# Designing a minibinder for a Microbacterium transcriptional regulator

The target is a Microbacterium protein annotated as an anaerobic benzoate catabolism transcriptional regulator, possibly represented here by a single domain. The site considered is a largely helical surface with both nonpolar and charged side chains.

Target sequence: MVDTERSSALAHVIKTFRTEHVKMSRKELAKRSGVNESTIQKIEDGRSPNPGIFTIAAIAVELGLDVTDLLRRRTGPLRPQSLPRPAAPKSADDS

Starting binder, 72 residues: SEEIEKAINRILEIIEPLIEKAKSPKVRNFIEEQRDKVISAIESGEFSSEEILLIAANALFKILKFIKKEQQ

Structure prediction before any mutation:
């Protein structure tokens, strides 16, 4: 069962997109998505292991996440090509 | 499960009238594109029913946001 792995990967992508790609506060994301700020925080912190499907969909729309691409990459290392080039495992790539 | 598949179908049934009610070709084409992406995901066979439901819900929210923006 990969639900825990998927949930952790989702949390990381959501937080990274919000903070580094879109540069939007949780409060603003909550306002735009209709999802409570505390719920967003729990999801981003990995403390919401089974977030509702509509909750995720609403957040994804506001962050510009391609849900299909995210789902296709769920089994590999978390380095989707659409994310900033690999901050953690490729720290040596100091572009 | 059967309940998830029913939810997917309900989402598609919500989208279809929005295509018919579209006020412009721009709006209609956008809605049709989102619906076609859901259909393609289903036909690809690469996603579980839960994943398809997420894809469908995301498509619906994109449609509703687009329509609201165009109505300003």
């Amino acid at each position: 069962m990969v639900d825990t792995e998927r949930s952790s990967a989702l949390a990381h992508v959501i937080k990274t997109f919000r903070t580094e790609h879109v540069k939007m506060s949780r409060k603003e994301l909550a306002k735009r998505s209709g999802v409570n700020e505390s719920t967003i925080q729990k999801i981003e912190d990995g403390r919401s292991p089974n977030p509702g499907i509509f909750t995720i969909a609403a957040i994804a729309v506001e962050l510009g996440l391609d849900v299909t691409d995210l789902l296709r990459r769920r089994t590999g290392p978390l380095r989707p090509q659409s994310l900033p080039r690999p901050a953690a495992p490729k720290s040596a790539d100091d572009s | 499960s059967e309940e998830i598949e029913k939810a997917i179908n309900r989402i598609l049934e919500i989208i279809e009238p929005l295509i018919e009610k579209a006020k412009s070709p721009k709006v209609r084409n956008f809605i049709e594109e989102q619906r076609d992406k859901v259909i393609s995901a289903i036909e690809s066979g690469e996603f579980s029913s839960e994943e398809i439901l997420l894809i469908a819900a995301n498509a619906l929210f994109k449609i509703l946001k687009f329509i609201k923006k165009e109505q300003q």

Every structure and binding outcome below comes from prediction rather than experiment. Each trial is compared with the parent sequence, meaning the best design so far.

## Trial 1: L53I, A57N, F61W, K62D

These replacements lie in the binder's helix 3. The starting design has no reliable placement on the target, so the old residues have no assignable contacts. Should all four be made, recognition of the target is predicted to deteriorate. The variant cannot be placed either, leaving the decline unexplained, and the parent sequence stays.

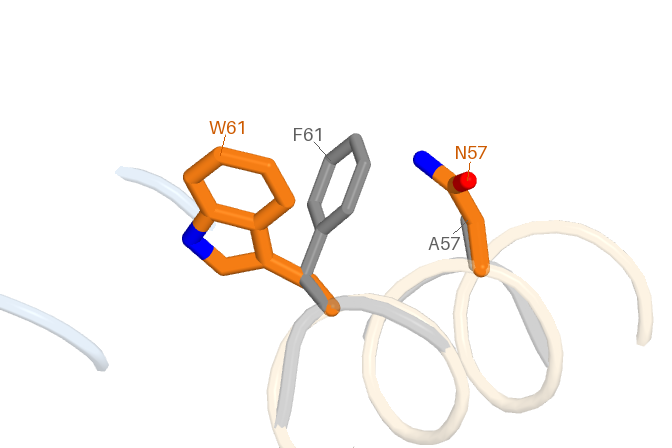
Binder replacements F61W and A57N, with old side chains gray and new ones orange; target residues, blue in these close-ups, are too distant to appear. In every panel, a dashed line is a polar contact in that particular model; the text goes by what most predictions agree on, which may be fewer bonds.

## Trial 2: E46M, F47Y, K65S

Binder E46 and F47 sit in the loop before helix 3, and K65 within that helix, all without known partners. The computed consequence is weakened binding. Placement remains uncertain, so no single replacement can be blamed, and none is kept.

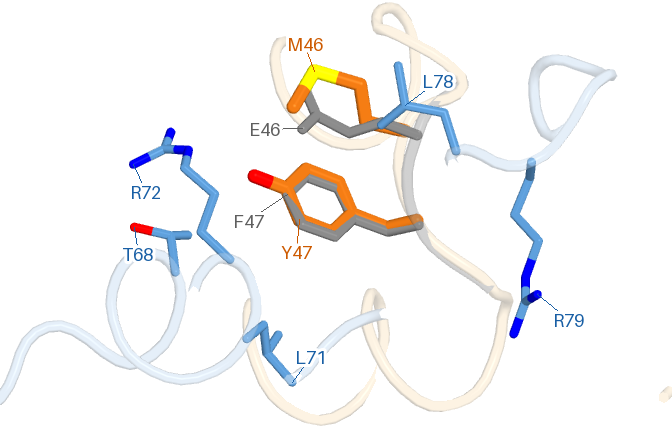
Binder F47Y and E46M with target T68, L71 and R72.

## Trial 3: F47Y, K62R, I63T, K69E

The same loop replacement accompanies three in helix 3, again with no earlier contacts to consult. This variant's predicted grip is tighter than before, and it becomes the parent sequence.

A credible complex now emerges. Binder Y47 rests against target L71, and binder R62 forms a salt bridge with target D66, while binder T63 and E69 make no lasting contact. Arginine's broad charged group may suit the aspartate, although the credit belongs to the whole set.

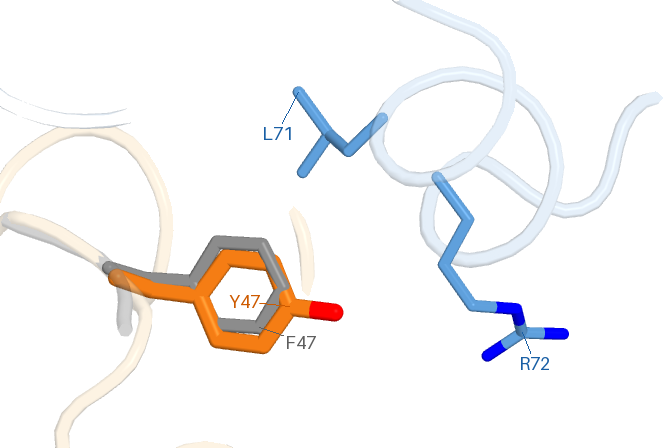
Binder F47Y with target L71 and R72.

## Trial 4: E50R, L53F, L54I

In helix 3, binder E50 grazes target I53, binder L53 lies against it, and binder L54 meets target I53, I56, A57 and V67. If these replacements are engineered into the binder, the target is expected to find it a much looser partner. The complex loses its definition, and the parent sequence stands. A bulky ring and a branch near the backbone may fit this nonpolar patch poorly, but the charge reversal could also contribute.

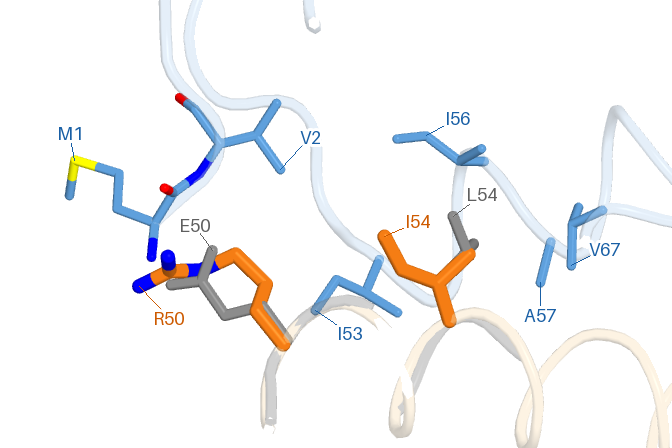
Binder L54I and E50R with target I53, I56, A57 and V67.

## Trial 5: E50V

Here only binder E50, at the edge of target I53, changes. The sequence containing E50V binds with about the same tightness in the model. Valine makes fuller contact with that isoleucine, apparently to little benefit, and is not adopted.

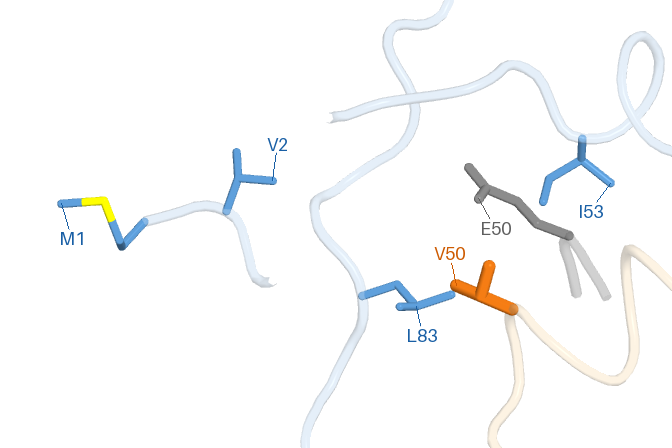
Binder E50V with target M1, V2 and I53.

## Trial 6: Y47D, E50V, K65Q

E50V returns with two other replacements. Binder Y47 covers target L71, while binder K65 touches target V61 and pairs with target E62. Should all three be made, predicted recognition deteriorates sharply. No dependable complex remains, and the set is dropped. Since E50V alone is neutral, suspicion falls on placing a carboxylate beside leucine, removing the lysine's charge, or both.

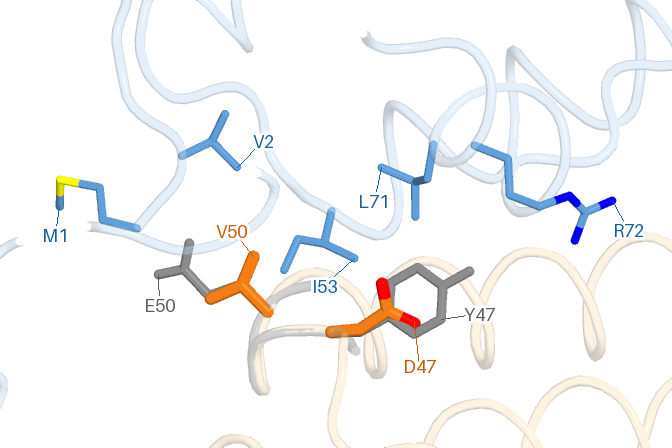
Binder E50V and Y47D with target I53, L71 and R72.

## Trial 7: A59Q

Binder A59, in helix 3, has no persistent partner. The modelled consequence of A59Q is strengthened binding, and it is carried forward.

Glutamine hydrogen-bonds to target D66 and T68, which probably explains the gain: its amide reaches polar groups that alanine cannot. Binder N58 also gains a hydrogen bond to the backbone of target L65, and binder E51 and R62 settle against target R6 and D66, respectively. Binder L54 loses target V67.

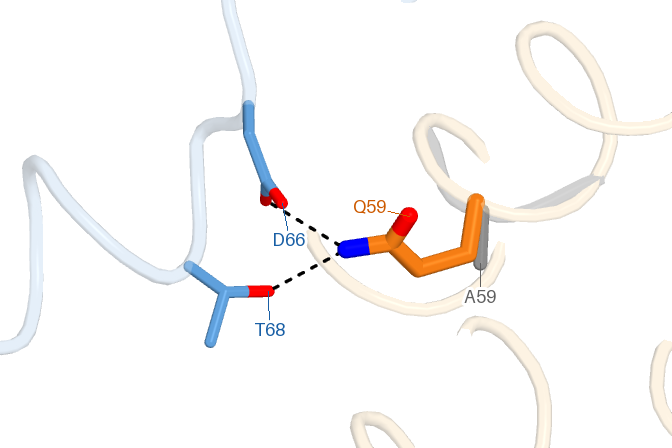
Binder A59Q with target D66 and T68.

## Trial 8: F61R

Binder F61, also in helix 3, lies across target F54, A57, A58 and V61. The F61R variant's computed grip is far looser than before. It has no reliable placement and is discarded. The likely difficulty is a large charged group over a nonpolar surface that offers it no compensating partner.

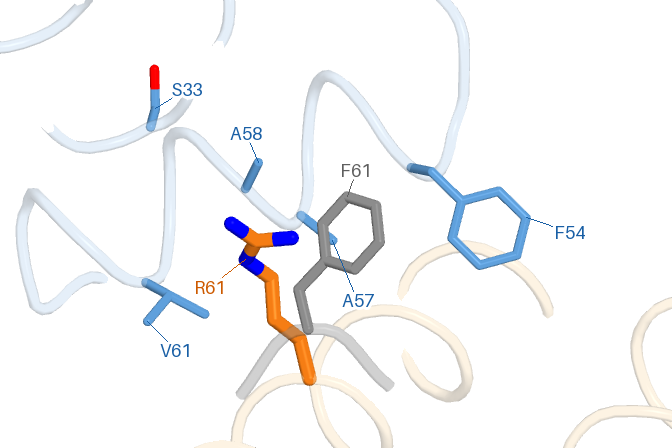
Binder F61R with target F54, A57, A58 and V61.

## Trial 9: Y47F, Q59A, F61G

These replacements remove the hydroxyl of binder Y47 near target L71, the amide of binder Q59 at target D66 and T68, and the ring of binder F61 on the nonpolar patch. With them, the target is predicted to find the binder a looser partner, so the parent sequence is retained.

Binder F47 touches target L71 and R72, and binder E46 pairs with that arginine. However, binder A59 has no steady partner, binder G61 only brushes target V61, and binder R62 loses that valine. Given trial 7, the missing glutamine hydrogen bonds are a plausible cause.

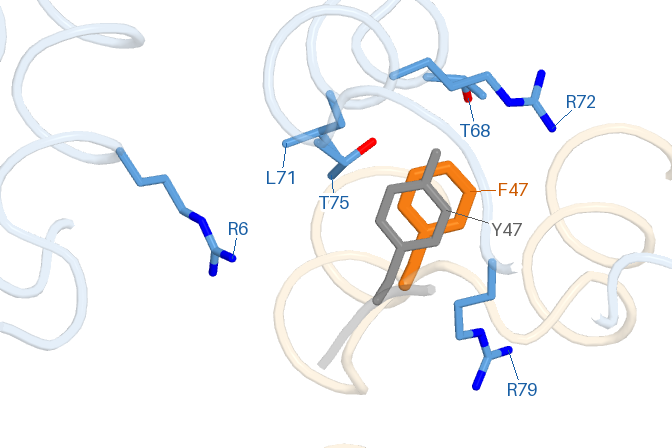
Binder Y47F with target T68, L71 and R72.

## Trial 10: E51D, I52T, F61G

F61G now accompanies replacements early in helix 3. Binder E51 touches target V2 and forms a salt bridge with target R6, while binder I52 has no regular contact. The resulting sequence is predicted to bind more tightly and becomes the parent sequence.

Binder D51 keeps the salt bridge and meets target L71, T52 stays out of contact, and binder L53 gains target F54. Binder G61 again only brushes target V61, and binder I11, E50 and R62 each give up a contact. The shorter acid may seat the helix better, though no replacement is isolated. The ring at binder position 61 is evidently dispensable here.

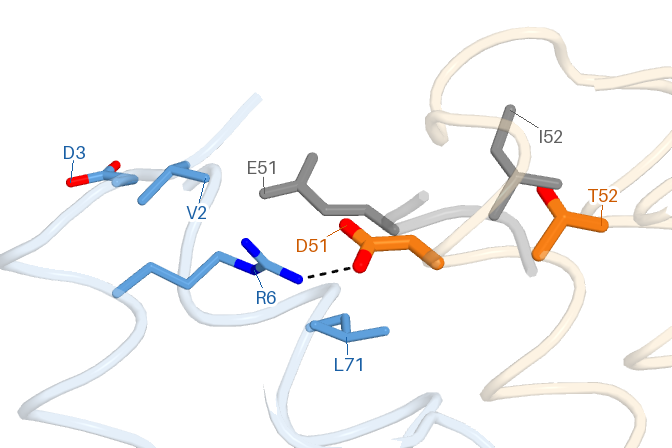
Binder E51D and I52T with target V2, R6 and L71.

## Trial 11: A57I, N58M, K65L

Binder A57 sits against target F54, binder N58 hydrogen-bonds to the backbone of target L65 and V67, and binder K65 touches target V61. Should these replacements be made, modelled recognition falls steeply. The complex becomes uncertain, and the parent sequence stays. Methionine cannot reproduce the amide's hydrogen bonds and isoleucine may crowd the target's ring, but neither effect is separable from losing the lysine.

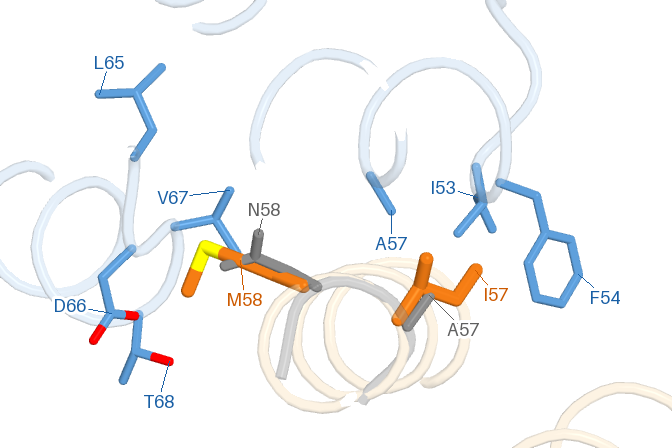
Binder N58M and A57I with target F54, L65 and V67.

## Trial 12: E33L, Y47L, K65P

Binder E33, in helix 2, has no steady partner, whereas binder Y47 and K65 touch target L71 and V61, respectively. The predicted consequence is greatly weakened binding. The variant cannot be placed reliably and is set aside. Proline may distort helix 3, and leucine may substitute poorly for the loop's aromatic ring.

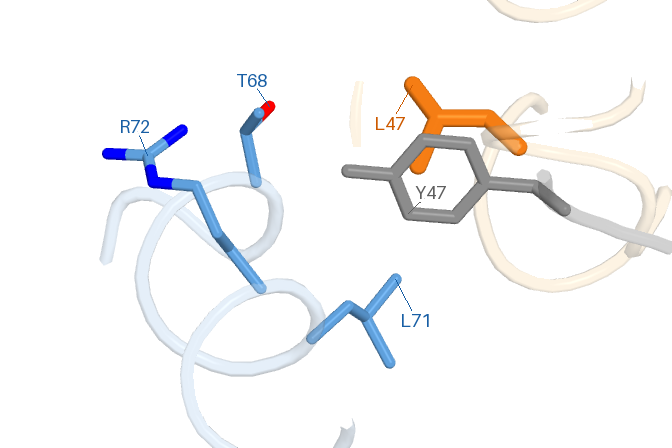
Binder Y47L with target T68, L71 and R72.

## Trial 13: I11M, L53D, G61P

Binder I11, in helix 1, grazes target F54, binder L53 lies against target I53 and F54, and binder G61 skims target V61. This variant's expected grip is much looser than before. With no credible complex, it is also dropped. A buried charge at position 53 and a proline within helix 3 are both plausible causes.

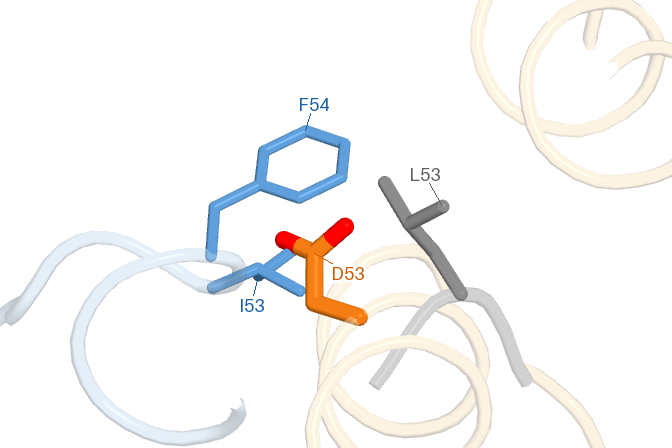
Binder L53D with target I53 and F54.

## Trial 14: A7Q, S49E

Neither binder A7, in helix 1, nor S49, in helix 3, consistently touches the target. If both are replaced, the target is predicted to find the binder a tighter partner, and the pair is carried forward.

Binder Q7 reaches target F54, while E49 remains without a partner. Binder I55 gains target V67, and binder Q59 loses its hydrogen bond to target T68. Extra coverage of the target's ring may help, though an indirect contribution from S49E cannot be excluded.

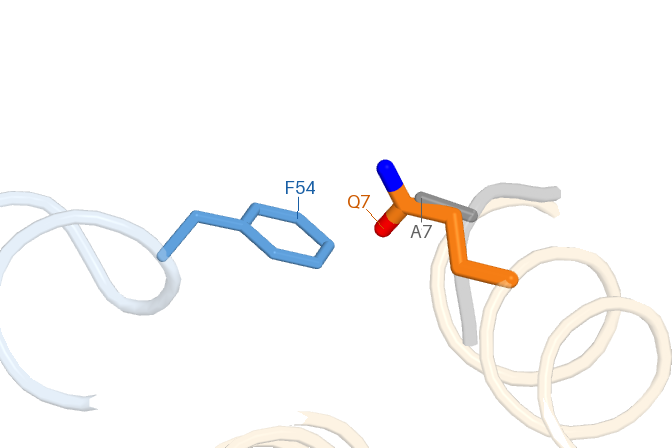
Binder A7Q with target F54.

## Trial 15: E2I, I4T, E13S

These helix 1 residues of the binder all lack lasting target contacts. The sequence containing their replacements binds with essentially unchanged tightness in the prediction. The new side chains also stay clear of the interface, which may explain the result, although binder L54 gains target L71. The parent sequence is kept.

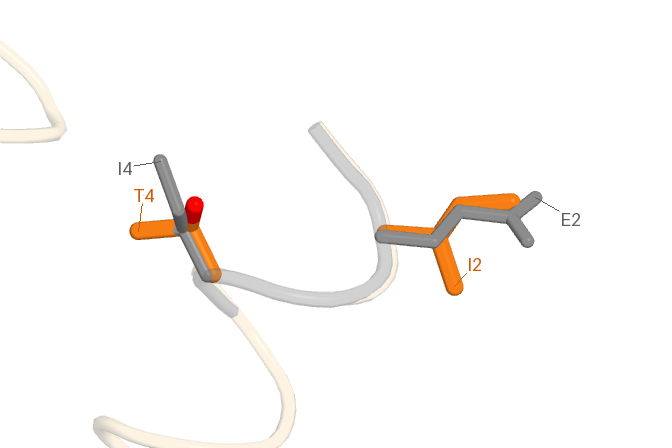
Binder E2I and I4T, with no target residue near enough to draw.

## Trial 16: K65V

Binder K65 extends along target V61 and E62. Should K65V be made, recognition is predicted to deteriorate, so lysine stays. Valine only grazes target V61 and misses E62, suggesting that this position benefits from length and perhaps positive charge.

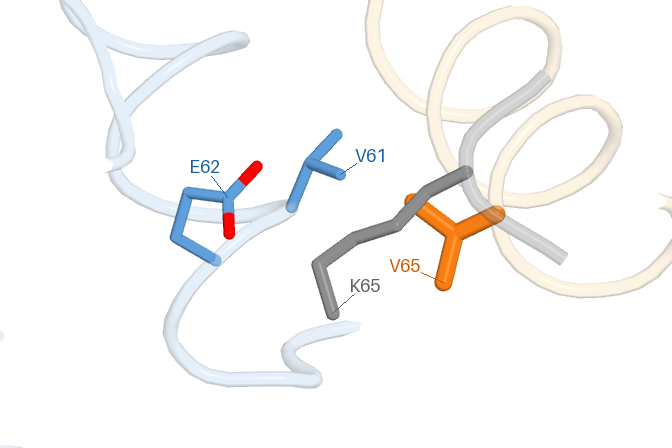
Binder K65V with target V61 and E62.

## What this target wants from a binder

The best design comes from trial 14. It has a confidently modelled interface and far better predicted binding than the start, and carries A7Q, F47Y, S49E, E51D, I52T, A59Q, F61G, K62R, I63T and K69E.

Final binder: SEEIEKQINRILEIIEPLIEKAKSPKVRNFIEEQRDKVISAIESGEYSEEDTLLIAANQLGRTLKFIKEEQQ

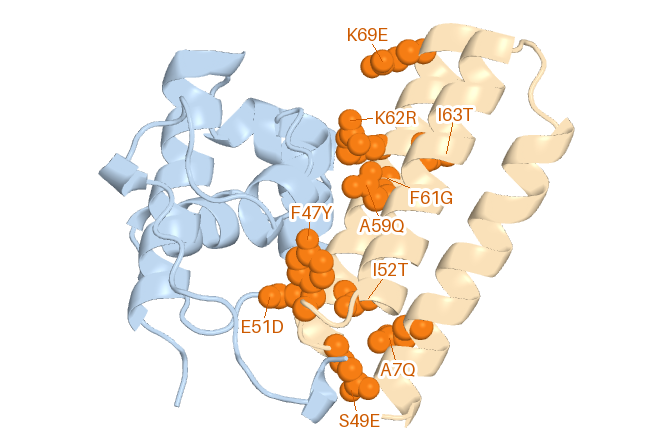
The final complex, with the target pale blue, the binder pale orange and side chains that differ from the start as orange spheres.

The predictions favor a helix with a nonpolar center. Binder L53, L54 and a small A57 cover the patch formed by target I53, F54, I56 and A57, with binder Q7 alongside. Binder I55 and the aromatic Y47 extend the contact to target V67 and L71.

Around that center, they favor matched polar groups. Binder D51 supplies an acid for target R6, binder N58 an amide for the backbone of target L65 and V67, and binder Q59 another for target D66. Binder K37 and R62 offer positive charges to that same aspartate, while the long K65 reaches target V61 and E62.

The predictions disfavor arginine at binder position 61 and valine at 65. Less certainly, because the evidence comes from combined replacements, they argue against acids at positions 47 and 53, extra bulk at 53 and 57, loss of the amide at 58, and proline within helix 3.